Q: What surface does the antibody cover on this ParB/RepB/Spo0J family partition protein from Lachnospiraceae?
Target: MINENLMCPSAHNEPGTGSVLVKLEELHSFKEHPFKVERNQELFELRRSIEQEGILVPLLVRKNPYGDGYEIIAGHRRKEAALWAGLENAPVMIRELNNEQAIIAMVDSVRP
Starting antibody Fv: VH: QVQLQESGPGLVAPSQSLSITCTVSGFSLSIGLINWVRQPPGKGLEWLGMILVDGTTYYNSALKSRLSISKDNSKSQVFLKMNSLHTDDTARYYCARIHLSDRTYWGQGTTVTVSS VL: DIVLTQSPASLSASVGETVTITCRASGNIYVALAWYQQKQGKSPQLLVYYADKLADGVPSRFSGSGSGTQYSLKINSLQPDDFGSYYCQHDLGDPETFGGGTKLEIK

Computed backbone of the complex, before any changes:
């Protein structure tokens, strides 16, 4: 199927508030609190949803302070499901956060 | 059209290492969702491991200590390395882009014989 | 790890017959199951995904069904080209595994 090879990723900046598309290979797990995401029923259902509708809620990221790319603040499960679904890009919201602010944002993102 | 082609050593001595290259064509972007599967003569399929777009790897737990999967996007290649070979590792080795959908593609496979 | 058990291991049938191959999982796999056909000397080819969805180009005489721990592949009105080996596979959990296979031979 040619379609899956033509799902070309492009970062697209929207003025003001837009999410942008970022290659999944540029997204890194939050280093200070690495996450383990299991391929269970819940993740499988998220993968199926992503295959049908894409990622509807952008991941929250910051510029990676330890190298190239971005560090995920919120959305580790969405990244894992997207990888499993065979996507090459994900929509992200880039925030400027120092280390303390990033930890606080990450802790808040895992609360209900 | 996505195509996969395996290239391996053919014959390897026991206790040595196996290296197989999977060349992927028809992919204009980062390589991902590539699985390695082997099939001993007359036997069934055995999943060995996989590599995702971001370089994350998963391995068959029974073989994990001997396996390494890596990739090079610039060469459109995925690599399988297996250490400490036994004659039981004699098999046809496949690379495959396995997706639980109609976007699954298999290479032709390459036969590796482990023999003194 | 979830183990898949296929039955029968081998099966003889005539052209025109209908056959059913089963795959039982050691735990619930929530339709995360595929069926593959492998002809002698060839690579496996996807037939069915998500337990009951036919892959592109697969004839409608093939059908998959099941849920939970029990799944089946049915082949109606066998054609000469249908003889070969069949494997189920799940991809829920780690690692992804295949069933032991079913060899379908002409009677």
């Amino acid at each position: 199927m040619i379609n899956e090879n033509l799902m070309c990723p492009s970062a697209h900046n929207e003025p003001g508030t837009g999410s942008v598309l970022v290659k999944l290979e540029e997204l890194h797990s939050f280093k200070e609190h690495p996450f383990k995401v299991e391929r269970n029923q819940e993740l499988f259902e998220l993968r199926r949803s992503i295959e049908q509708e894409g990622i509807l809620v952008p991941l929250l990221v910051r510029k990676n302070p330890y190298g190239d790319g971005y560090e995920i603040i919120a959305g580790h499960r969405r990244k894992e499901a997207a990888l499993w679904a065979g996507l090459e890009n994900a929509p992200v919201m880039i925030r400027e956060l120092n280390n303390e602010q990033a930890i606080i944002a990450m802790v808040d993102s895992v609360r209900p | 059209q996505v195509q996969l082609q395996e290239s391996g050593p053919g014959l390897v001595a026991p206790s040595q290492s196996l290296s197989i290259t999977c060349t992927v064509s028809g992919f204009s972007l980062s390589i991902g969702l590539i699985n390695w599967v082997r099939q001993p003569p007359g036997k069934g399929l055995e999943w060995l491991g996989m590599i995702l777009v971001d370089g994350t790897t998963y391995y068959n737990s029974a073989l994990k200590s001997r396996l390494s999967i890596s990739k090079d996007n610039s060469k459109s290649q995925v690599f399988l390395k297996m250490n400490s070979l036994h004659t039981d590792d004699t098999a046809r080795y496949y690379c495959a882009r396995i997706h639980l959908s109609d976007r699954t593609y298999w290479g032709q496979g390459t036969t590796v014989t482990v023999s003194s | 790890d979830i183990v898949l058990t296929q039955s029968p291991a081998s099966l003889s049938a005539s052209v025109g017959e209908t056959v059913t191959i089963t795959c039982r999982a050691s735990g619930n796999i929530y339709v995360a199951l595929a069926w593959y056909q492998q002809k002698q000397g060839k690579s496996p080819q996807l037939l069915v995904y998500y337990a009951d969805k036919l892959a592109d180009g697969v004839p409608s005489r093939f059908s998959g069904s099941g849920s939970g721990t029990q799944y089946s592949l049915k082949i109606n009105s066998l054609q000469p080209d249908d003889f070969g080996s069949y494997y189920c596979q799940h991809d829920l959990g780690d690692p992804e595994t295949f069933g032991g296979g079913t060899k379908l031979e002409i009677k």

A: A mostly helical patch, where the target's F44, L83 and W84 lie among charged residues such as E25, R39, R47, E51 and K79. Numbering is sequential along each chain; antibody residues carry VH or VL, and bare residues belong to the target. All structures and binding effects here are computed, not measured. Each design is compared with the reference, the best so far.

Q: Is VH L33K/R103A predicted to bind worse than the start?

A: Yes, far worse. VH L33 in CDR-H1 rests against W84, while VH R103 in CDR-H3 only grazes A85. The variant has no reliable pose, so its contacts are unknown. Lysine may suit that nonpolar spot poorly, but neither substitution is isolated.

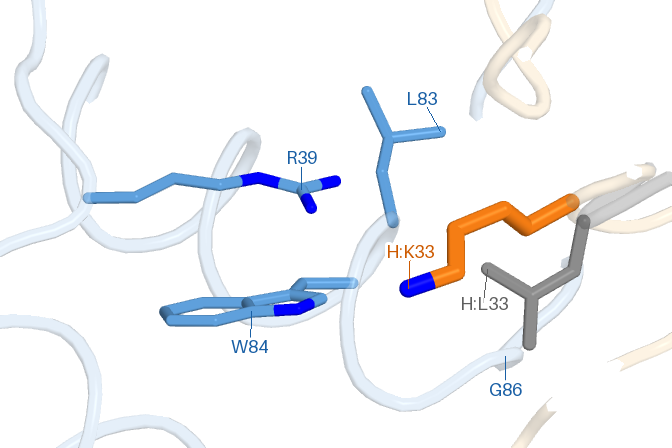
VH L33K laid onto the earlier pose near L83 and W84, with the old side chain gray, the new orange and target residues blue. The close-ups each come from a single predicted structure, whose polar contacts are dashed; a bond that most other predictions lack is treated as absent in the text.

Q: With VL Y30G, does the binder become less sticky?

A: No, it is predicted to become stickier, and this is the new reference. The CDR-L1 tyrosine lies against Q41, which glycine hardly reaches, but neighbouring VL V31 gains contact with F44. Removing the ring may let the loop settle against that aromatic side chain.

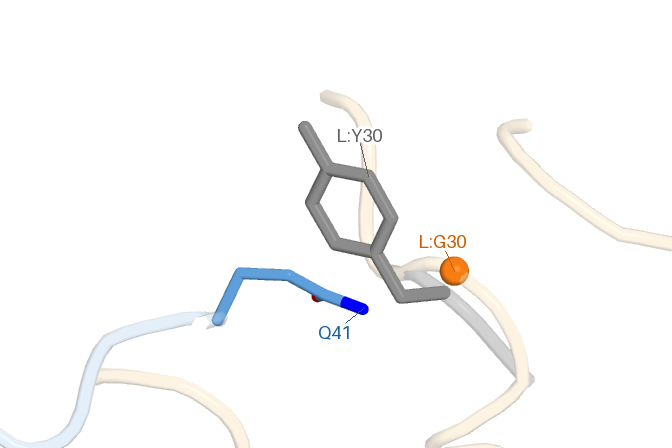
VL Y30G beside Q41.

Q: Should I worry that VH L29R with VL G30T might wreck binding?

A: No, predicted binding improves, and both carry forward. VL T30 restores packing against Q41. In CDR-H1, VH L29 has no stable contact in the reference, and arginine lands near the similarly charged K23. That hardly explains a gain, and neither substitution can be credited alone.

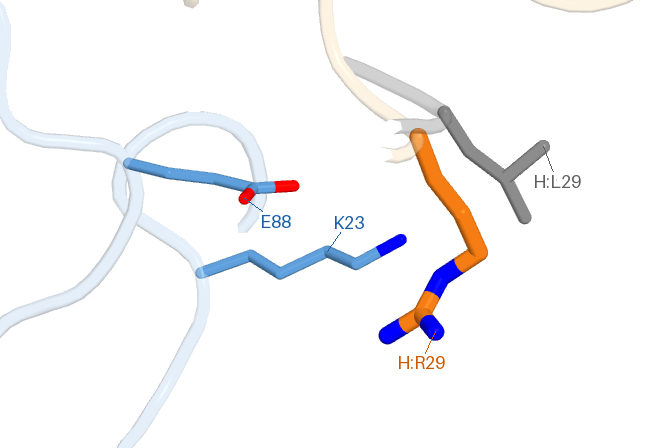
VH L29R near K23 and E88.

Q: Should I expect VH R29F/L33I/Y58L with VL D91L to boost binding?

A: No, expect a steep decline. In CDR-L3, VL D91 loses its salt bridge to R47, a plausible cause since leucine cannot pair with a charge. VH F29 finds no lasting partner, VH I33 adds W84 to its G86 contact, and VH L58 in CDR-H2 still meets R39. VH S30 also loses its hydrogen bond to E25, and VH V53 leaves L24 and L83.

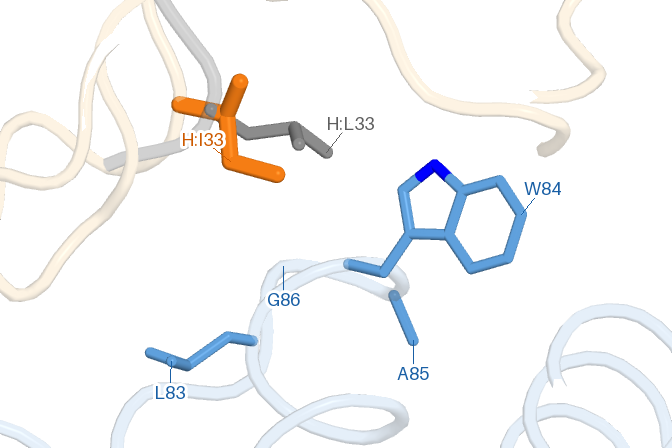
VH L33I near W84 and G86.

Q: Is VH R29S/L52V with VL A32R/D91T predicted to strengthen or weaken binding?

A: To weaken it greatly. VH S29 hydrogen-bonds to E88, VH V52 in CDR-H2 keeps contact with L83, and VL R32 in CDR-L1 keeps F44 while adding a hydrogen bond to Q41. However, VH S30 loses a backbone bond to E88, and VL T91 gives up the R47 salt bridge. Losing that bridge again suggests it matters, without proving it.

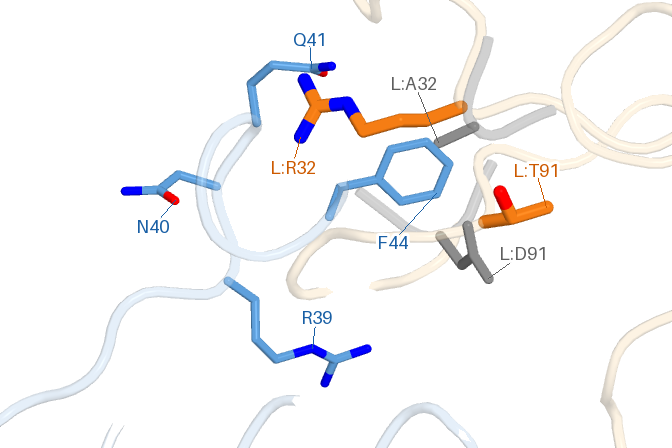
VL D91T and VL A32R near Q41 and F44, with the old binder laid onto the new pose.

Q: Is VH I31V/L100R worse at binding than the reference?

A: No, they are comparable in the predictions, so the reference stays. Neither position, in CDR-H1 and CDR-H3 respectively, holds a steady contact before or after. VL Y50 gains a hydrogen bond to R47 without evident benefit.

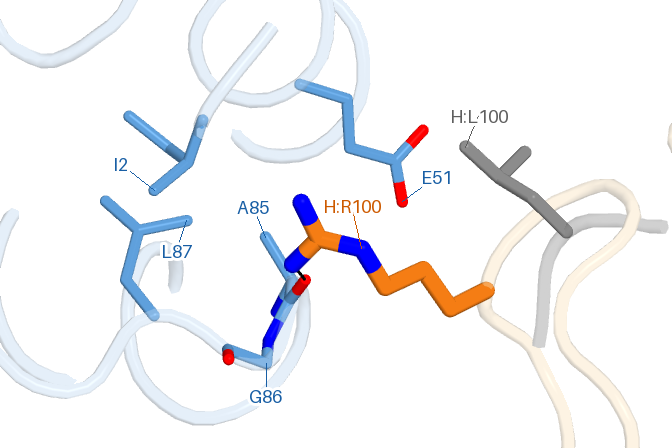
VH L100R near E51, A85 and G86.

Q: Does VH L33S/H99M make the binder less sticky?

A: Yes, much less, as modelled. VH H99 in CDR-H3 nestles against A85 and hydrogen-bonds to its backbone, which a methionine side chain cannot do. VH L33 contacts G86, whereas the smaller serine merely brushes L83. The VH S30 bond to E25 and the VH V53 contacts with L24 and L83 also disappear, suggesting that VH loosens more widely.

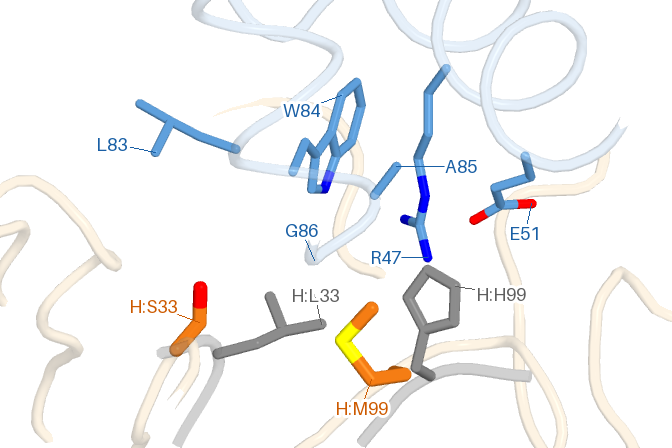
VH H99M and VH L33S near L83, A85 and G86.

Q: Is there reason to fear that VL E96R ruins binding?

A: Yes, binding is predicted to worsen sharply. This CDR-L3 glutamate forms a salt bridge with R39. With arginine the antibody adopts a different pose, pairing VL R96 with E51 but placing it near R47 and R48. A positive charge here seems incompatible with the original fit.

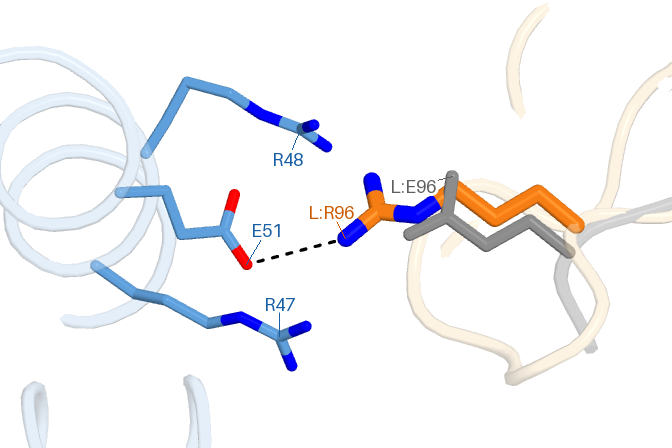
VL E96R near R47, R48 and E51, with the old binder laid onto the new pose.

Q: Should I expect a boost from VH S28T/L52F/L100R with VL T30G?

A: Yes, a boost is predicted, and all four enter the reference. VH F52 reaches W84 as well as L83, and an aromatic ring suits that hydrophobic pair. It is a plausible contributor, though not isolated. VL Y50 again bonds to R47.

Other changes look less helpful. VH T28 in CDR-H1 drops the serine's hydrogen bond to E88, VH R100 approaches the positive R47, and VL G30 retreats from Q41. Packing also lapses between VH V53 and L83, and between VH H99 and A85.

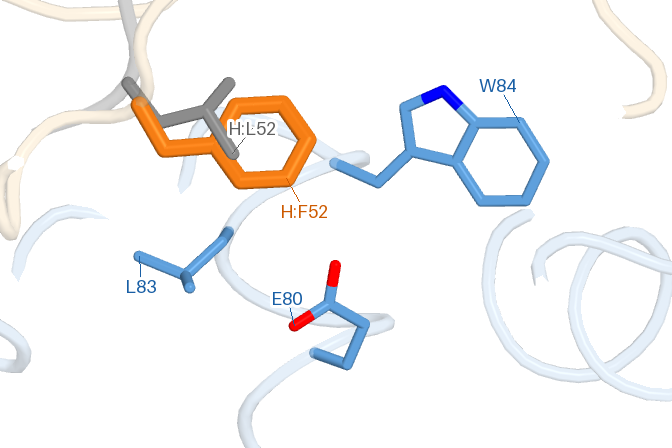
VH L52F near L83 and W84.

Q: Does VH I31V alone strengthen or weaken binding?

A: Neither; predicted binding stays about the same, and it is not kept. Neither side chain engages the target steadily. Nearby, VH R29 gains a salt bridge to E88 while VH L33 loses W84.

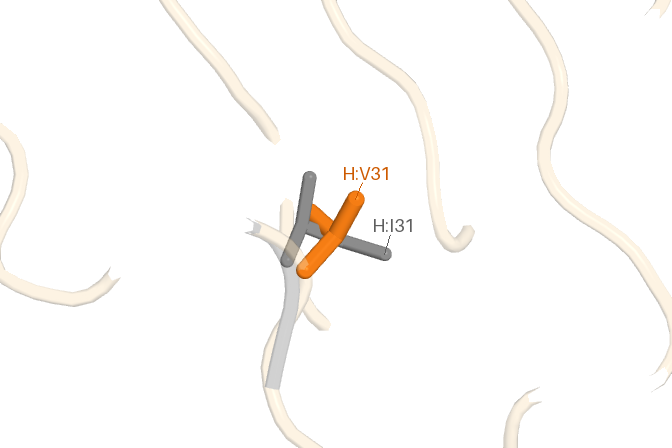
VH I31V, with no target residue close enough to draw.

Q: Does VL L92A bind worse than the reference?

A: No, the two are predicted to be comparable, and the reference holds. The CDR-L3 leucine lies against N40, Q41 and F44, which alanine only skims. VL D94 gains a backbone hydrogen bond with R39, while VH V53 loses L24. The leucine's bulk appears dispensable.

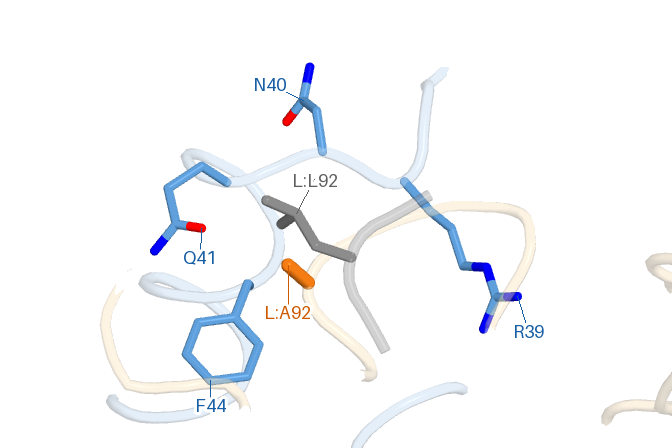
VL L92A near N40, Q41 and F44.

Q: Does stickiness drop with VL Y50R/L92F?

A: Yes, the predicted drop is large. VL Y50 in CDR-L2 spans F44, R47, R48 and E51, hydrogen-bonding to R47 and E51. Arginine forms a salt bridge with E51 but loses the ring's packing and sits near the positive R48. VL F92 keeps the leucine's partners, so suspicion falls mainly on losing the tyrosine.

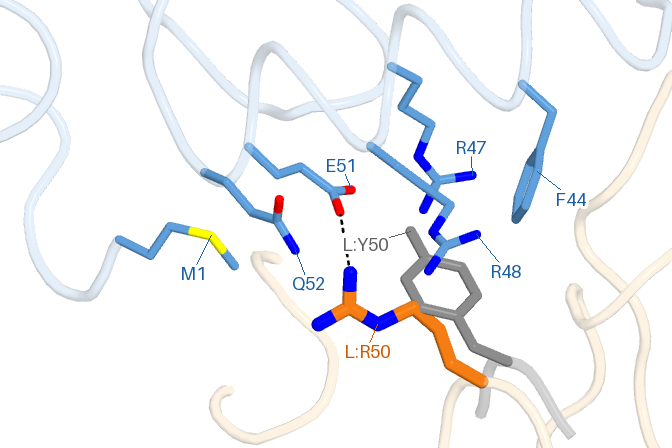
VL Y50R near F44, R47, R48 and E51.

Q: Should I be worried about VH V53I with VL V31I/A32E/Y50E?

A: Yes, predicted binding is far worse. VL E50 mirrors the arginine, pairing with R48 but sitting near the negative E51. With opposite charges side by side on the target, either charge probably meets repulsion, while neutral tyrosine suits both.

The other substitutions may contribute. VL I31 keeps F44 but loses R48, VL E32 puts a charge against F44, and VH I53 in CDR-H2 adds E88 to its L24 contact. VL K53 also ends up near R48, another like charge.

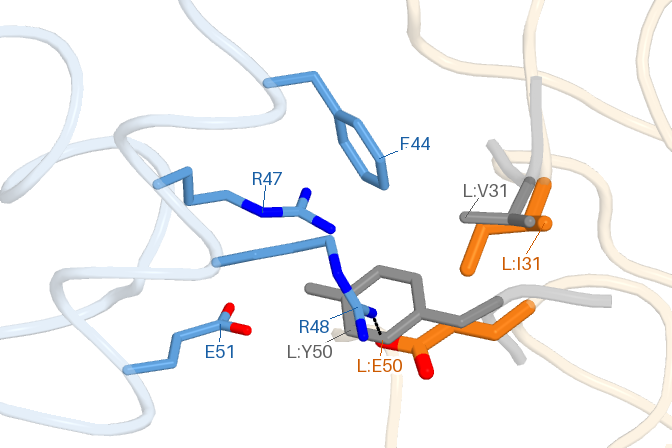
VL Y50E and VL V31I near F44, R48 and E51.

Q: Should I expect VH Y58F to improve binding?

A: No, expect no change, and the reference stands. Phenylalanine stays against R39 but loses the tyrosine's packing and hydrogen bond with E80, so that bond seems to add little.

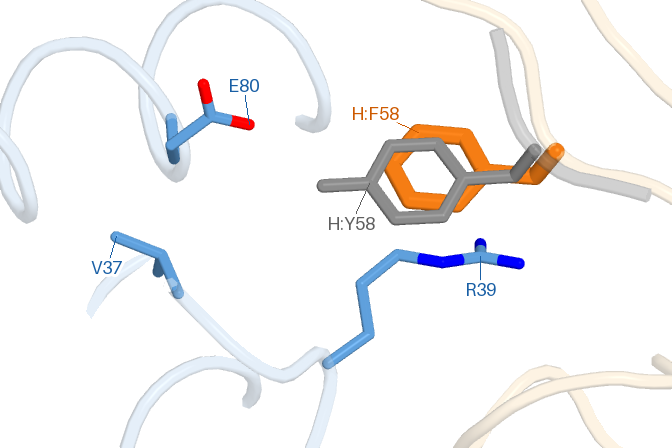
VH Y58F near R39 and E80.

Q: Does VH I31V/T104D strengthen or weaken binding?

A: Neither, according to the predictions, so it is set aside. VH 31 and the CDR-H3 position VH 104 lack stable contacts with either residue. Framework VH N73 gains a hydrogen bond to E25 with no clear payoff.

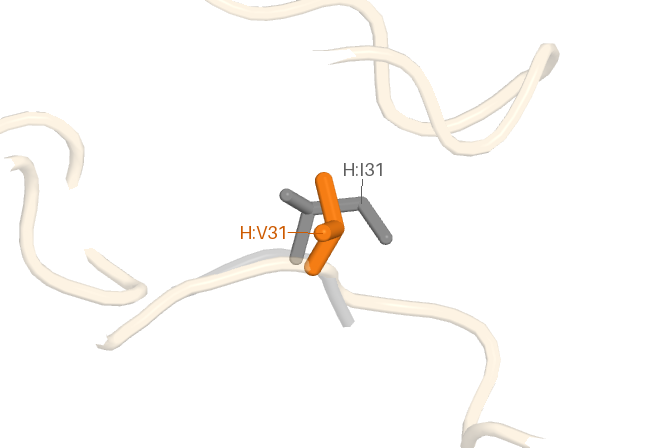
VH I31V, with no target residue near enough to show.

Q: Is VH Y58T with VL L92G a worse binder than the reference?

A: No, it is predicted to be better and becomes the reference. VH T58 gives up E80 and scarcely reaches R39, while VL G92 only skims the leucine's partners. Meanwhile VH F52 gains R39, VH S30 hydrogen-bonds to E88, and the VL I29 backbone bonds to Q41. Smaller residues may let their neighbours settle in, although VH L33 loses W84 and VL E96 loses its R39 salt bridge. The credit belongs to the pair.

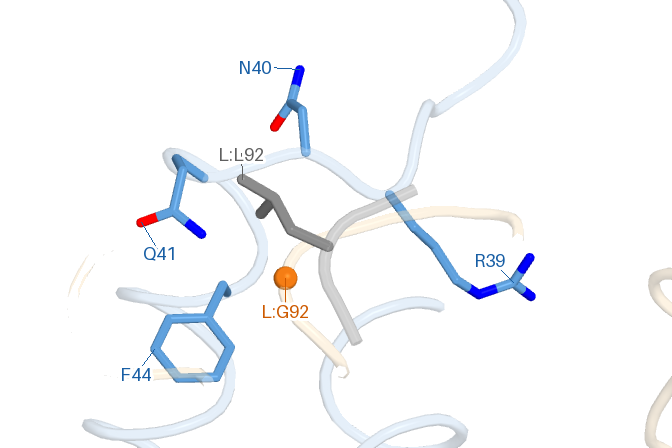
VL L92G near R39, N40, Q41 and F44.

Q: Does the binder become less sticky with VH R29L/F52Y?

A: Yes, far less in the predictions. VH L29 contacts E88 as arginine does. VH Y52 keeps R39, L83 and W84 and adds a hydrogen bond to R39, while VL D94 loses its packing there. The hydroxyl may disturb that arrangement, or the lost charge near E88 may matter; the contacts do not settle it.

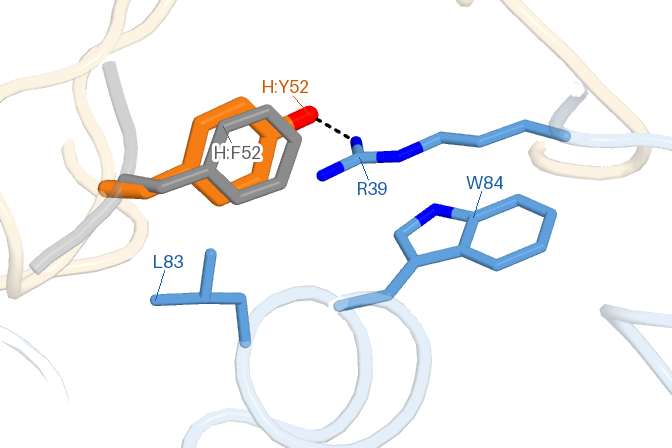
VH F52Y near R39, L83 and W84.

Q: Which design is best overall?

A: The one carrying VH S28T/L29R/L52F/Y58T/L100R and VL Y30G/L92G. It is predicted to bind far better than the start, with a confidently modelled interface.
Final sequence: VH: QVQLQESGPGLVAPSQSLSITCTVSGFTRSIGLINWVRQPPGKGLEWLGMIFVDGTTTYNSALKSRLSISKDNSKSQVFLKMNSLHTDDTARYYCARIHRSDRTYWGQGTTVTVSS VL: DIVLTQSPASLSASVGETVTITCRASGNIGVALAWYQQKQGKSPQLLVYYADKLADGVPSRFSGSGSGTQYSLKINSLQPDDFGSYYCQHDGGDPETFGGGTKLEIK

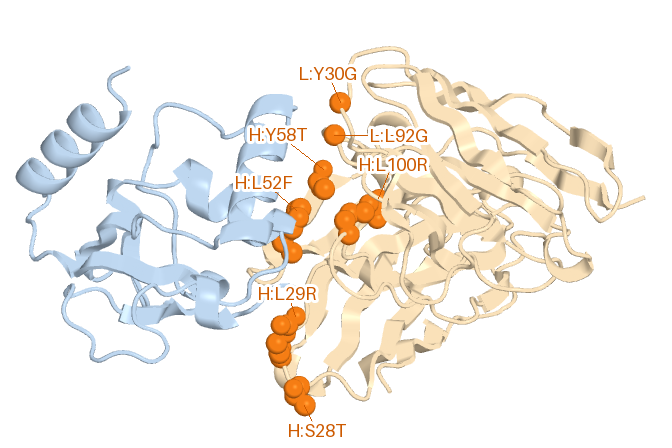
The final complex, with the target pale blue, the binder pale orange and side chains that differ from the start as orange spheres.

Q: What does this target want from a binder?

A: The predictions favor nonpolar cover for its hydrophobic residues: phenylalanine at VH 52 against L83, W84 and R39, valine at VH 53 against L24, and compact VL V31 and VL A32 against F44. Tyrosine at VL 50 offers both packing against F44 and hydrogen bonds to R47 and E51.

Around these, acidic side chains meet the target's positive charges: VL D91 with R47, VL D94 with R39, and VH D54 with K79. VH S30 bonds to E25 and E88, VH H99 to the A85 backbone, and VL E96 now to W84. VH R29 lies against E88. Small residues are favored at VL 30, and at VL 92 together with VH 58.

The clearest thing to avoid is arginine at VL 96. Designs that put a charge at VL 50 or VL 32, replace VL D91, VH L33 or VH H99, or combine VH R29L with VH F52Y also fare much worse in the predictions, though each involves several substitutions at once.